Side-chain choices for a minibinder against an HNH nuclease domain protein

This site on an HNH nuclease domain-containing protein from Pectobacteriaceae poses a mixed chemical problem. A binder has to cover a hydrophobic helix face bordered by both positive and negative charges, while also fitting against nearby loops and strands. All structures and binding changes here are computed by a model, and none is measured.

Target: MDSFLVSQLPDFLDSPIFNKLRNEMKAEIIPPIADIKMDVLVLEKILSTTGKEIDISEIKINSDNTIIYKNKRVILHIRDVASYGGKMSLPKYHLANCKKLKEMWEKNKSGRYVAATRSDGIFTIKSQNTDKTEWITSEEKLDVCKCCLDTLNWKNYSKEYREKDNIFSTFDLKEFFSVYPNSATTYNAEHNDITAPINDYSKNFQIISKQYRESVNWQCEICNISLERKNLNQFLHVHHRDRQKNNNKKDNLQALCIECHSNQDDHGHMKNSLQLMSFIKIKKDMVSAANSS

Starting 78-residue minibinder: MSKKEKRKKLYKELLEAVKQRDIREIKRAVKELKRLLEKGADEIIAIGEIAIEVFKYGSEEQKEQIKSTGIRYIKKNL

Here is the predicted structure of the unmutated complex.
């Protein structure tokens, strides 16, 4: 029987000696290599480097509107860029089932569509030079599709008209994949890179927190007070139900006003904060205004 | 020589390089395939890059497996 390299090897990952060595190196637990087919390794290599040419019909849309290809969350871009009027117009990449992606699907337009898991914002494209005599392969920094930012309401893009240009110009794919991770059990090239963006973790939670608070319409999930106004947003916190700050799954998050948050176990230090006192005064004013109506 | 003919030539060169475990020639062929980046070349480029790593660092069992797998991928696309 002829077998693939990694997925076709004897299952040395289950041997006592190999498992001991893996534990001593403090390696992350991964699926046994013997169960992984070479096709999977080839696909992961393609997705993280040059990108996988796909038919648009092969993608699936996740419940959060992000794009899935063969069980991996991916971005999409076109590969071939022709010259128009002496200037090349670089394509955008897509994060989500936006209006532009739906048009591509409905029209089933020919062309080379590429799926990728690469997070540096640089993608392999093939562009025609200005005199149309040759096609040049290059790695180019591409801009995110604004329709995708709108579809995901990334950092409140749909509602923050004054901030749209800044949200667009500062968009970062590493930040995106921190909010919308590929898979907890899937290896990719970026997980093996020492330069992985661990240093942006607190920034990533601020984005997750805002998006979650928006998803519950800025209402406390215990007392139902609405804190949607911009000057009140600071008083709605995101609580981790299991108290694991790195578990940002939607079902582990709860939006609580600062008062309800302070009443949670091990949050008593908040009860004397100036922020809580300010909030209590604001609550009293809101109740007084409602009673005067 | 047309781009299609260049690609076929590169596939044959890569096939022979994988059979011979010739890392230097595999690198050259992969570089040229990336420059052309013709439709359908993604899998061939990826297998070439994986073969380079395995021929450098892999066990003899792994080297034989990537050799047989690489030959199968390349022949499927000739």
């Amino acid at each position: 029987m002829d077998s693939f390299l990694v997925s076709q090897l004897p299952d040395f990952l289950d041997s006592p000696i190999f498992n001991k060595l893996r534990n001593e190196m403090k390696a992350e637990i991964i699926p046994p290599i013997a169960d992984i087919k070479m096709d999977v390794l080839v696909l992961e290599k393609i997705l993280s480097t040059t990108g996988k040419e796909i038919d648009i019909s092969e993608i699936k849309i996740n419940s959060d509107n992000t794009i899935i290809y063969k069980n991996k969350r991916v971005i999409l871009h076109i590969r071939d860029v022709a010259s128009y009027g002496g200037k090349m117009s670089l394509p955008k990449y897509h994060l989500a089932n936006c209006k532009k992606l739906k048009e591509m699907w409905e029209k089933n337009k020919s062309g080379r569509y590429v799926a990728a898991t690469r997070s540096d914002g640089i993608f392999t494209i093939k562009s025609q030079n200005t005199d149309k005599t040759e096609w040049i392969t290059s790695e180019e920094k591409l801009d995110v599709c604004k329709c995708c930012l709108d579809t995901l309401n990334w950092k409140n893009y749909s509602k923050e008209y004054r901030e749209k240009d800044n949200i667009f110009s500062t968009f970062d794919l590493k930040e995106f994949f921190s909010v919308y991770p590929n898979s907890a059990t899937t290896y990719n090239a970026e997980h093996n890179d020492i330069t992985a963006p661990i240093n942006d973790y607190s920034k990533n939670f601020q984005i997750i927190s805002k998006q979650y608070r928006e998803s519950v319409n800025w209402q406390c999930e215990i007392c139902n007070i609405s804190l949607e106004r911009k000057n009140l947003n600071q008083f709605l916190h995101v609580h981790h139900r299991d108290r694991q700050k790195n578990n940002n799954k939607k079902d582990n998050l709860q939006a609580l006003c600062i008062e309800c948050h302070s009443n949670q176990d091990d949050h008593g230090h908040m009860k004397n904060s100036l922020q809580l006192m300010s909030f209590i005064k604001i609550k009293k004013d809101m109740v007084s205004a409602a009673n005067s109506s | 020589m047309s781009k299609k003919e260049k690609r076929k030539k590169l596939y044959k060169e890569l096939l022979e390089a994988v059979k011979q475990r010739d890392i230097r020639e595999i690198k050259r062929a992969v570089k040229e395939l990336k420059r052309l980046l013709e439709k359908g070349a993604d899998e061939i480029i990826a297998i070439g890059e994986i073969a380079i790593e395995v021929f450098k660092y892999g066990s003899e069992e792994q080297k034989e497996q990537i050799k047989s797998t690489g030959i199968r991928y390349i022949k499927k696309n000739l």

Binder helix 3 lies across target Val42, Lys45 and Ile46, helix 4 covers target Met38, and the end of helix 2 meets target Lys126 and Thr137. Every substitution is in the binder, and each step is compared with the working design, the best variant so far.

Asp42Glu, in helix 3, is expected to enhance affinity greatly. Both residues touch target Ile46, form a salt bridge with target Arg79 and hydrogen-bond to the backbone of target Glu53. Aspartate also sits close to the charge of Glu53, a repulsion that the longer glutamate may ease. The binder shifts too, with its Leu37 reaching target Thr50 and trading a backbone hydrogen bond to target Arg112 for one to Lys126. Glu42 is carried forward.

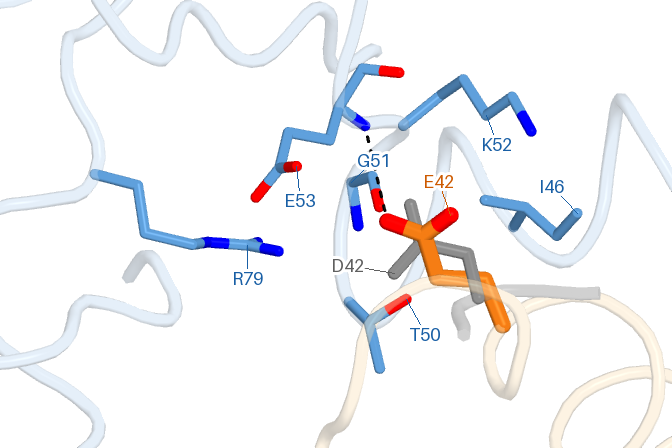
Asp42Glu near target Ile46, Glu53 and Arg79, with the old side chain gray, the new one orange and target residues blue. Only one of the repeated predictions is pictured each time, with dashes for its possible hydrogen bonds; the text goes by what most predictions agree on, which may be fewer bonds.

Glu43Leu/Tyr73His gives a large predicted loss. Glu43 in helix 3 rests against target Val42 and Ile46, while Tyr73 in helix 4 covers target Met38 and Val42 and hydrogen-bonds to Asp39. The variant cannot be placed reliably, so its contacts are unknown and neither substitution can be blamed alone.

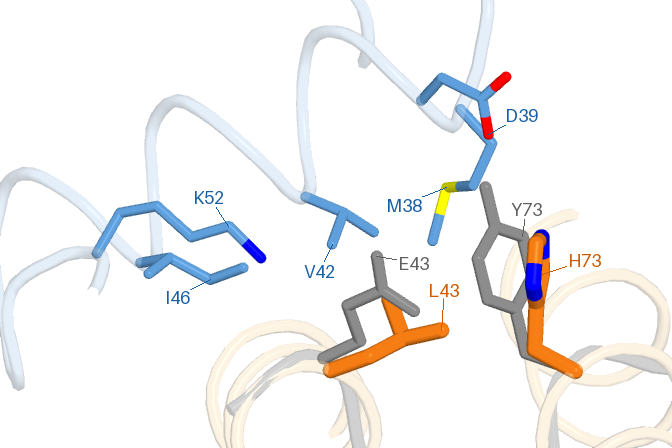
Glu43Leu/Tyr73His with target Met38, Asp39, Val42 and Ile46.

Leu36Phe/Glu49Arg is expected to make a much weaker binder. Leu36 in helix 2 grazes target Lys126 and Thr137, whereas phenylalanine holds no consistent contact. In helix 3, Arg49 keeps the glutamate's contact with target Lys45 and adds a hydrogen bond to target Thr49, but the binder moves and its Glu42 loses the bond to the target backbone. Either substitution could be responsible.

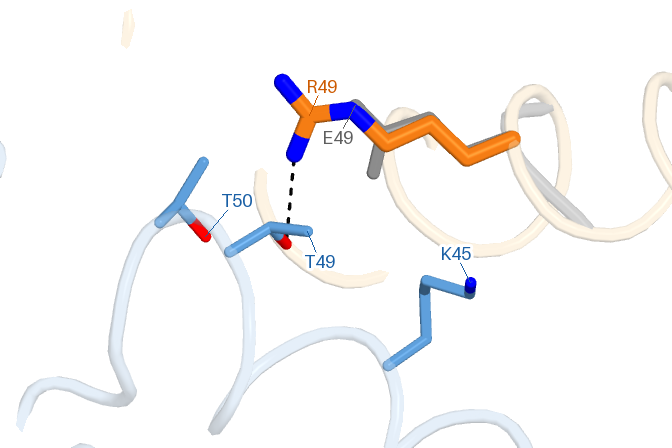
Glu49Arg beside target Lys45, Thr49 and Thr50.

With Glu49Lys alone, predicted binding is sharply reduced. No trustworthy structure results, but replacing an acid with a base right against target Lys45 plausibly creates repulsion, which would also fit the arginine variant.

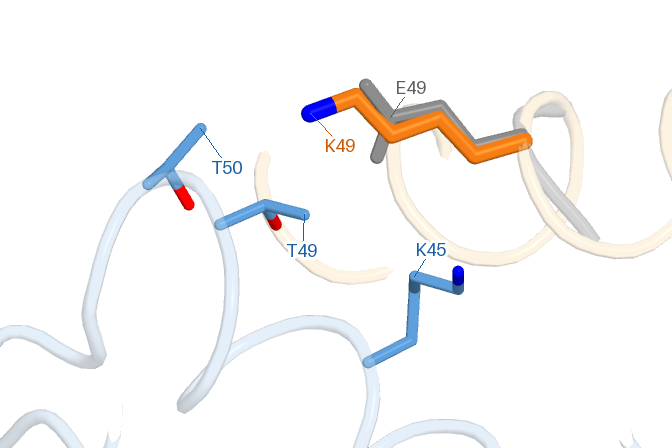
Glu49Lys beside target Lys45, Thr49 and Thr50.

Lys39Ser/Gln65Tyr is predicted to stabilize the complex. The binder's loop residue Lys39 hardly reaches target Glu53, while serine hydrogen-bonds to it. In helix 4, Gln65 touches target Ile33, whereas the tyrosine lies against target Phe12 and Ala34 and hydrogen-bonds to the Ala34 backbone. Both positions gain interactions as the binder repositions, so the credit cannot be divided. Both substitutions join the working design.

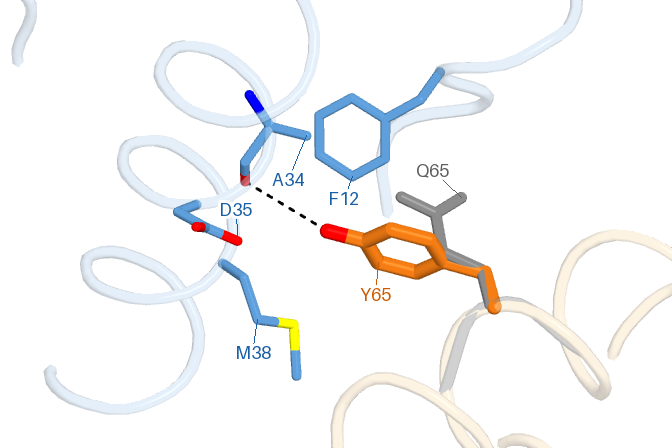
Gln65Tyr among target Phe12, Ala34, Asp35 and Met38.

Ala46Phe/Glu49Gly, both in helix 3, is expected to reduce affinity severely. Ala46 sits against target Lys45 and Ile46, and Glu49 against the same lysine. The new arrangement is uncertain. Phenylalanine may be too bulky for the space, while glycine removes a contact and tends to loosen helices.

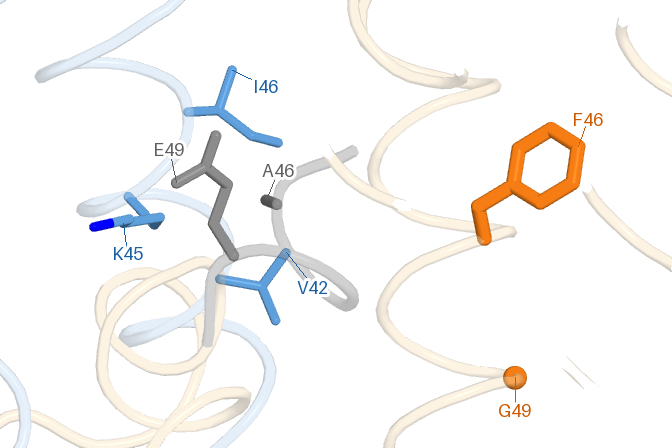
Ala46Phe/Glu49Gly facing target Val42, Lys45 and Ile46.

For Leu37Gly/Tyr65Gln, the predicted loss is large. The loop residue Leu37 nestles among target Thr50, Arg79, Thr124 and Thr137, but glycine only skims target Lys126 and Thr137. Gln65 still touches target Ala34, without the tyrosine's hydrogen bond or its contact with target Phe12. The binder shifts, and its residues 35, 36, 37 and 42 lose backbone-mediated hydrogen bonds. The leucine may anchor this region, though this step does not isolate it.

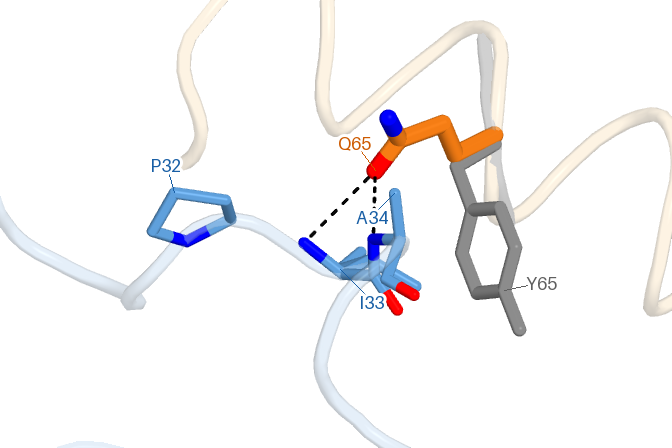
Tyr65Gln near target Pro32, Ile33 and Ala34.

Gly58Ala is predicted to destabilize the complex strongly. This loop glycine only brushes target Val6, and the variant has no dependable placement, so contacts do not explain the result. The turn may need backbone angles that suit glycine.

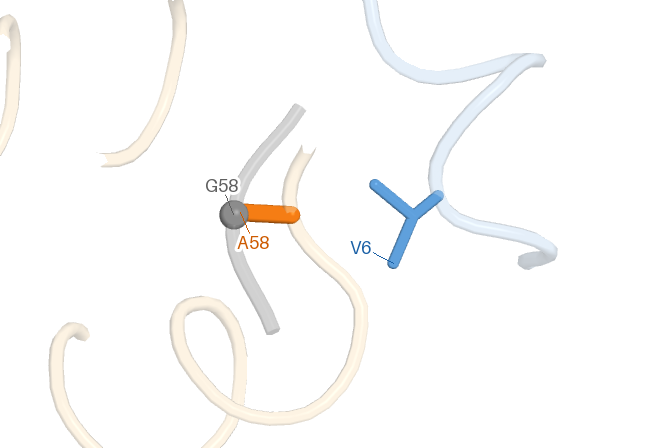
Gly58Ala next to target Val6.

The Glu43Phe variant is expected to be a far weaker binder. Glu43 now makes only marginal contact with target Val42 and Ile46, and the model cannot settle on a complex with phenylalanine. Hydrophobic neighbours do not guarantee room for a ring, and the earlier leucine variant also lacks this acid, but the cause remains unclear.

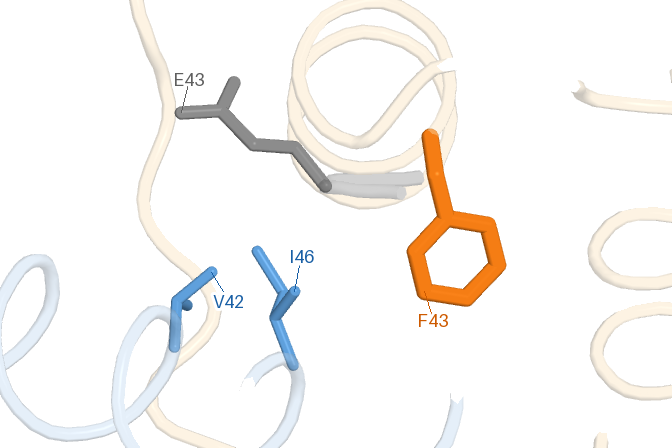
Glu43Phe facing target Val42 and Ile46.

Gln62Phe, in helix 4, brings a steep predicted loss. Glutamine lies against target Leu9, and the contacts of its replacement cannot be assigned. A rigid ring may crowd a spot that accommodates a flexible polar chain.

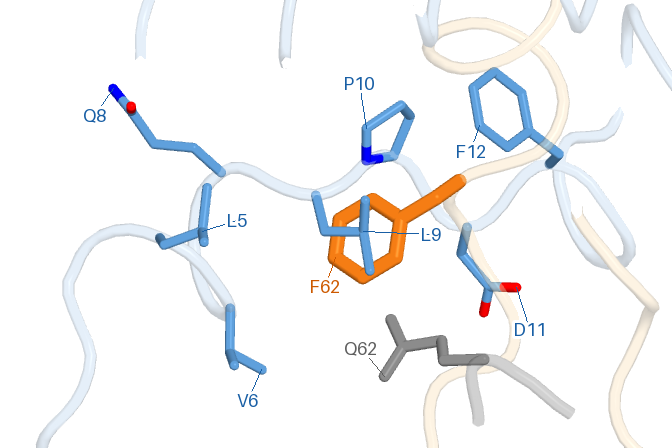
Gln62Phe near target Leu5, Val6, Leu9 and Phe12.

With Ile50Pro, predicted binding is greatly reduced. Ile50 reaches target Leu5, Met38, Val42 and Lys45 at the centre of the hydrophobic face. No reliable complex emerges, but proline probably both sacrifices that packing and distorts helix 3, since it lacks a backbone amide hydrogen.

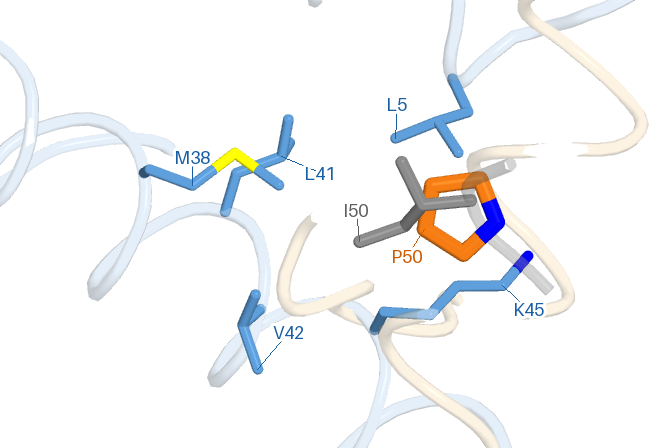
Ile50Pro among target Leu5, Met38, Val42 and Lys45.

Gly58Ile is expected to reduce affinity substantially. As with alanine, the binding geometry is unresolved, and the glycine's faint contact with target Val6 explains little. Similar outcomes for a small and a large side chain suggest that the loop needs glycine's conformational freedom.

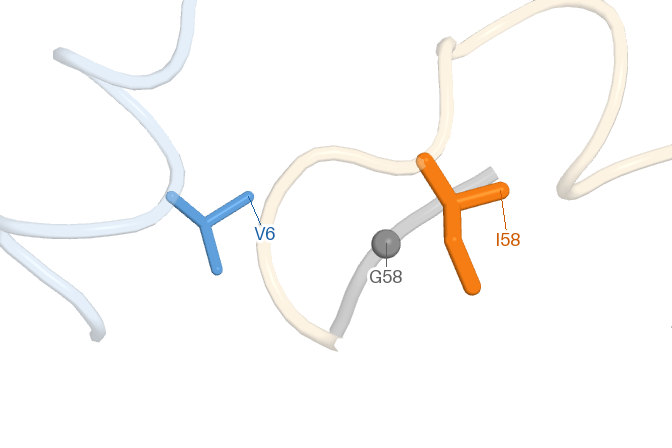
Gly58Ile next to target Val6.

Glu42Lys is predicted to destabilize the complex severely. In the working design, Glu42 touches target Ile46 and bonds to the backbone of target Glu53, although it now lies near that residue's charge. Lysine might seem a natural partner for the acid, yet the variant finds no convincing placement. Repulsion from nearby target Lys52 and Arg79, or loss of the backbone bond, could be the reason.

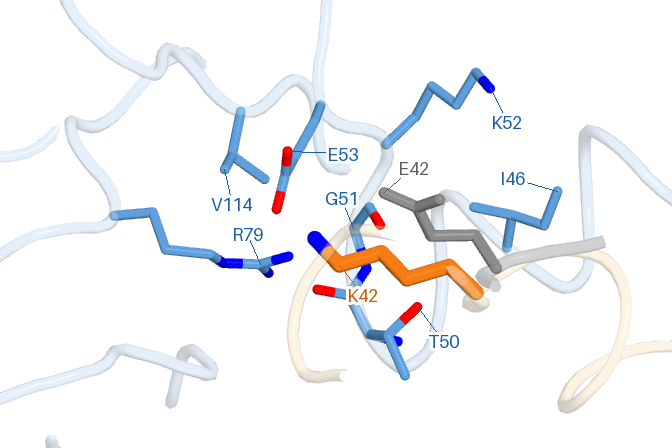
Glu42Lys near target Ile46, Lys52, Glu53 and Arg79.

Lys34Gly, in helix 2, is expected to give a weaker binder. Both residues scarcely touch target Thr137, and binder Tyr73 even gains contact with target Val42. The contacts offer no explanation, though glycine may make the helix less stable.

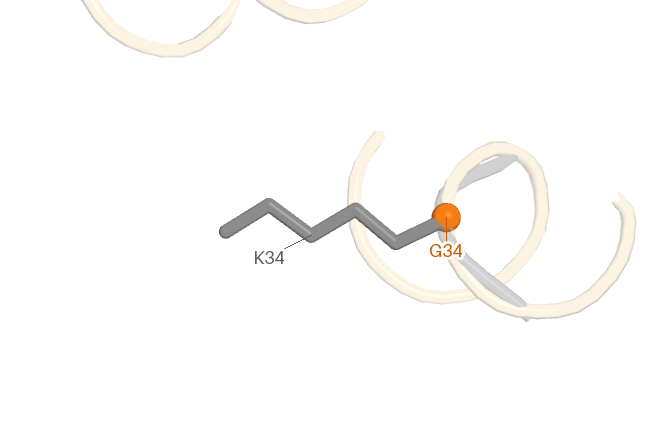
Lys34Gly, with no target residue close enough to be drawn.

Arg35Gly produces a predicted loss. The backbone hydrogen bond between Arg35 and target Thr137 fades to a glancing contact, and binder Glu42 loses its bond to target Glu53. Extra flexibility at the end of helix 2 may loosen both.

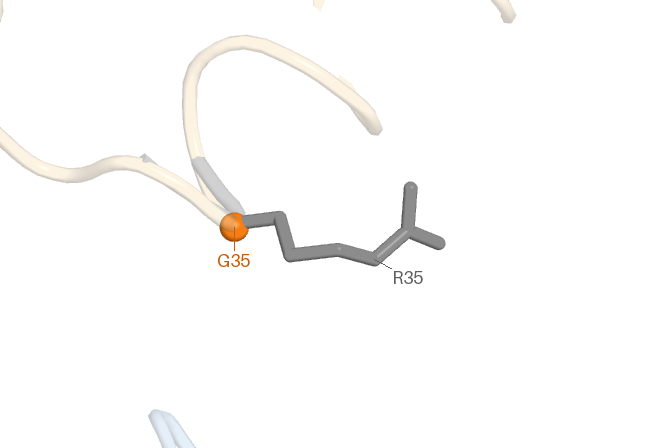
Arg35Gly, with no target residue close enough to be drawn.

With Thr69Tyr, in helix 4, predicted binding is improved. Threonine touches only target Met38, whereas tyrosine spans target Asp35, Met38 and Val42 and hydrogen-bonds to Asp39. A ring tipped with a hydroxyl seems well suited to this acid-edged hydrophobic patch. Elsewhere, binder Glu43 gains contact with target Ile46 and a salt bridge to target Lys52, and binder Tyr65 bonds to the backbone of target Asp35. In exchange, binder Tyr73 lets go of target Met38 and Asp39, and binder Glu53 loses its salt bridge to target Lys45. Tyr69 is kept.

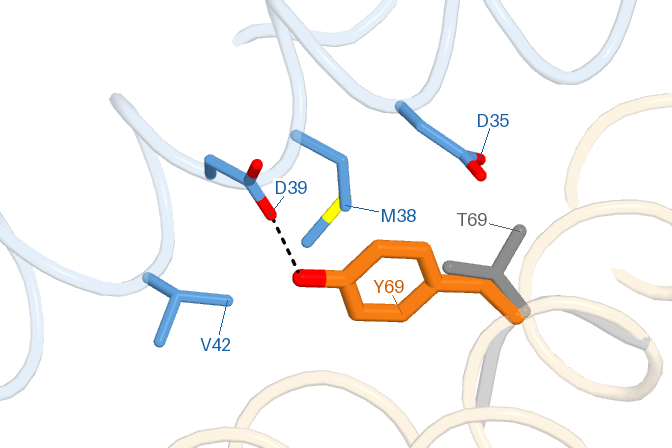
Thr69Tyr against target Asp35, Met38, Asp39 and Val42.

The best design of the series carries Lys39Ser/Asp42Glu/Gln65Tyr/Thr69Tyr. Its interface is modelled with confidence, and it is expected to be a much stronger binder than the start.

Final sequence: MSKKEKRKKLYKELLEAVKQRDIREIKRAVKELKRLLESGAEEIIAIGEIAIEVFKYGSEEQKEYIKSYGIRYIKKNL

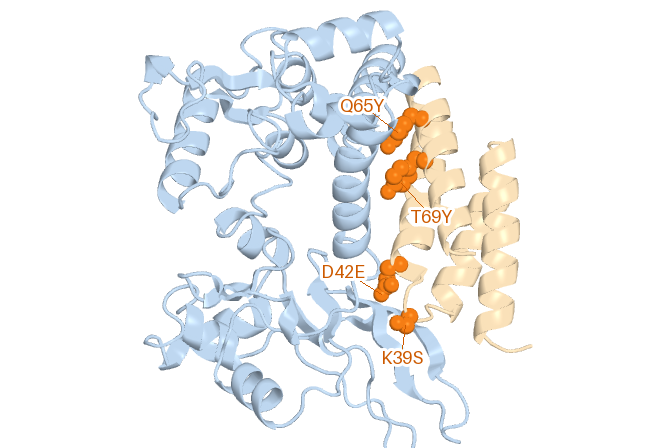
The final complex, with the target pale blue, the binder pale orange and side chains that differ from the start as orange spheres.

For this target, the predictions favor a compact hydrophobic centre, with binder Ala46, Ile47, Ile50 and Ile66 covering target Met38, Val42, Lys45 and Ile46. Beside it, they favor tyrosines at binder positions 65 and 69, which combine packing with hydrogen bonds to target Ala34, Asp35 and Asp39. Toward the target loop around Lys52 and Glu53, they favor binder Glu42, Glu43 and Ser39, although the gain from Ser39 is only seen together with Tyr65. Binder Glu49 suits target Lys45, and binder Leu37 appears to support the neighbouring backbone bonds to target Lys126 and Thr137.

On the binder, the predictions argue against positive charge at 42 or 49, phenylalanine at 43 or 62 and possibly 46, proline at 50, glycine at 34 or 35, and replacing the loop glycine at 58.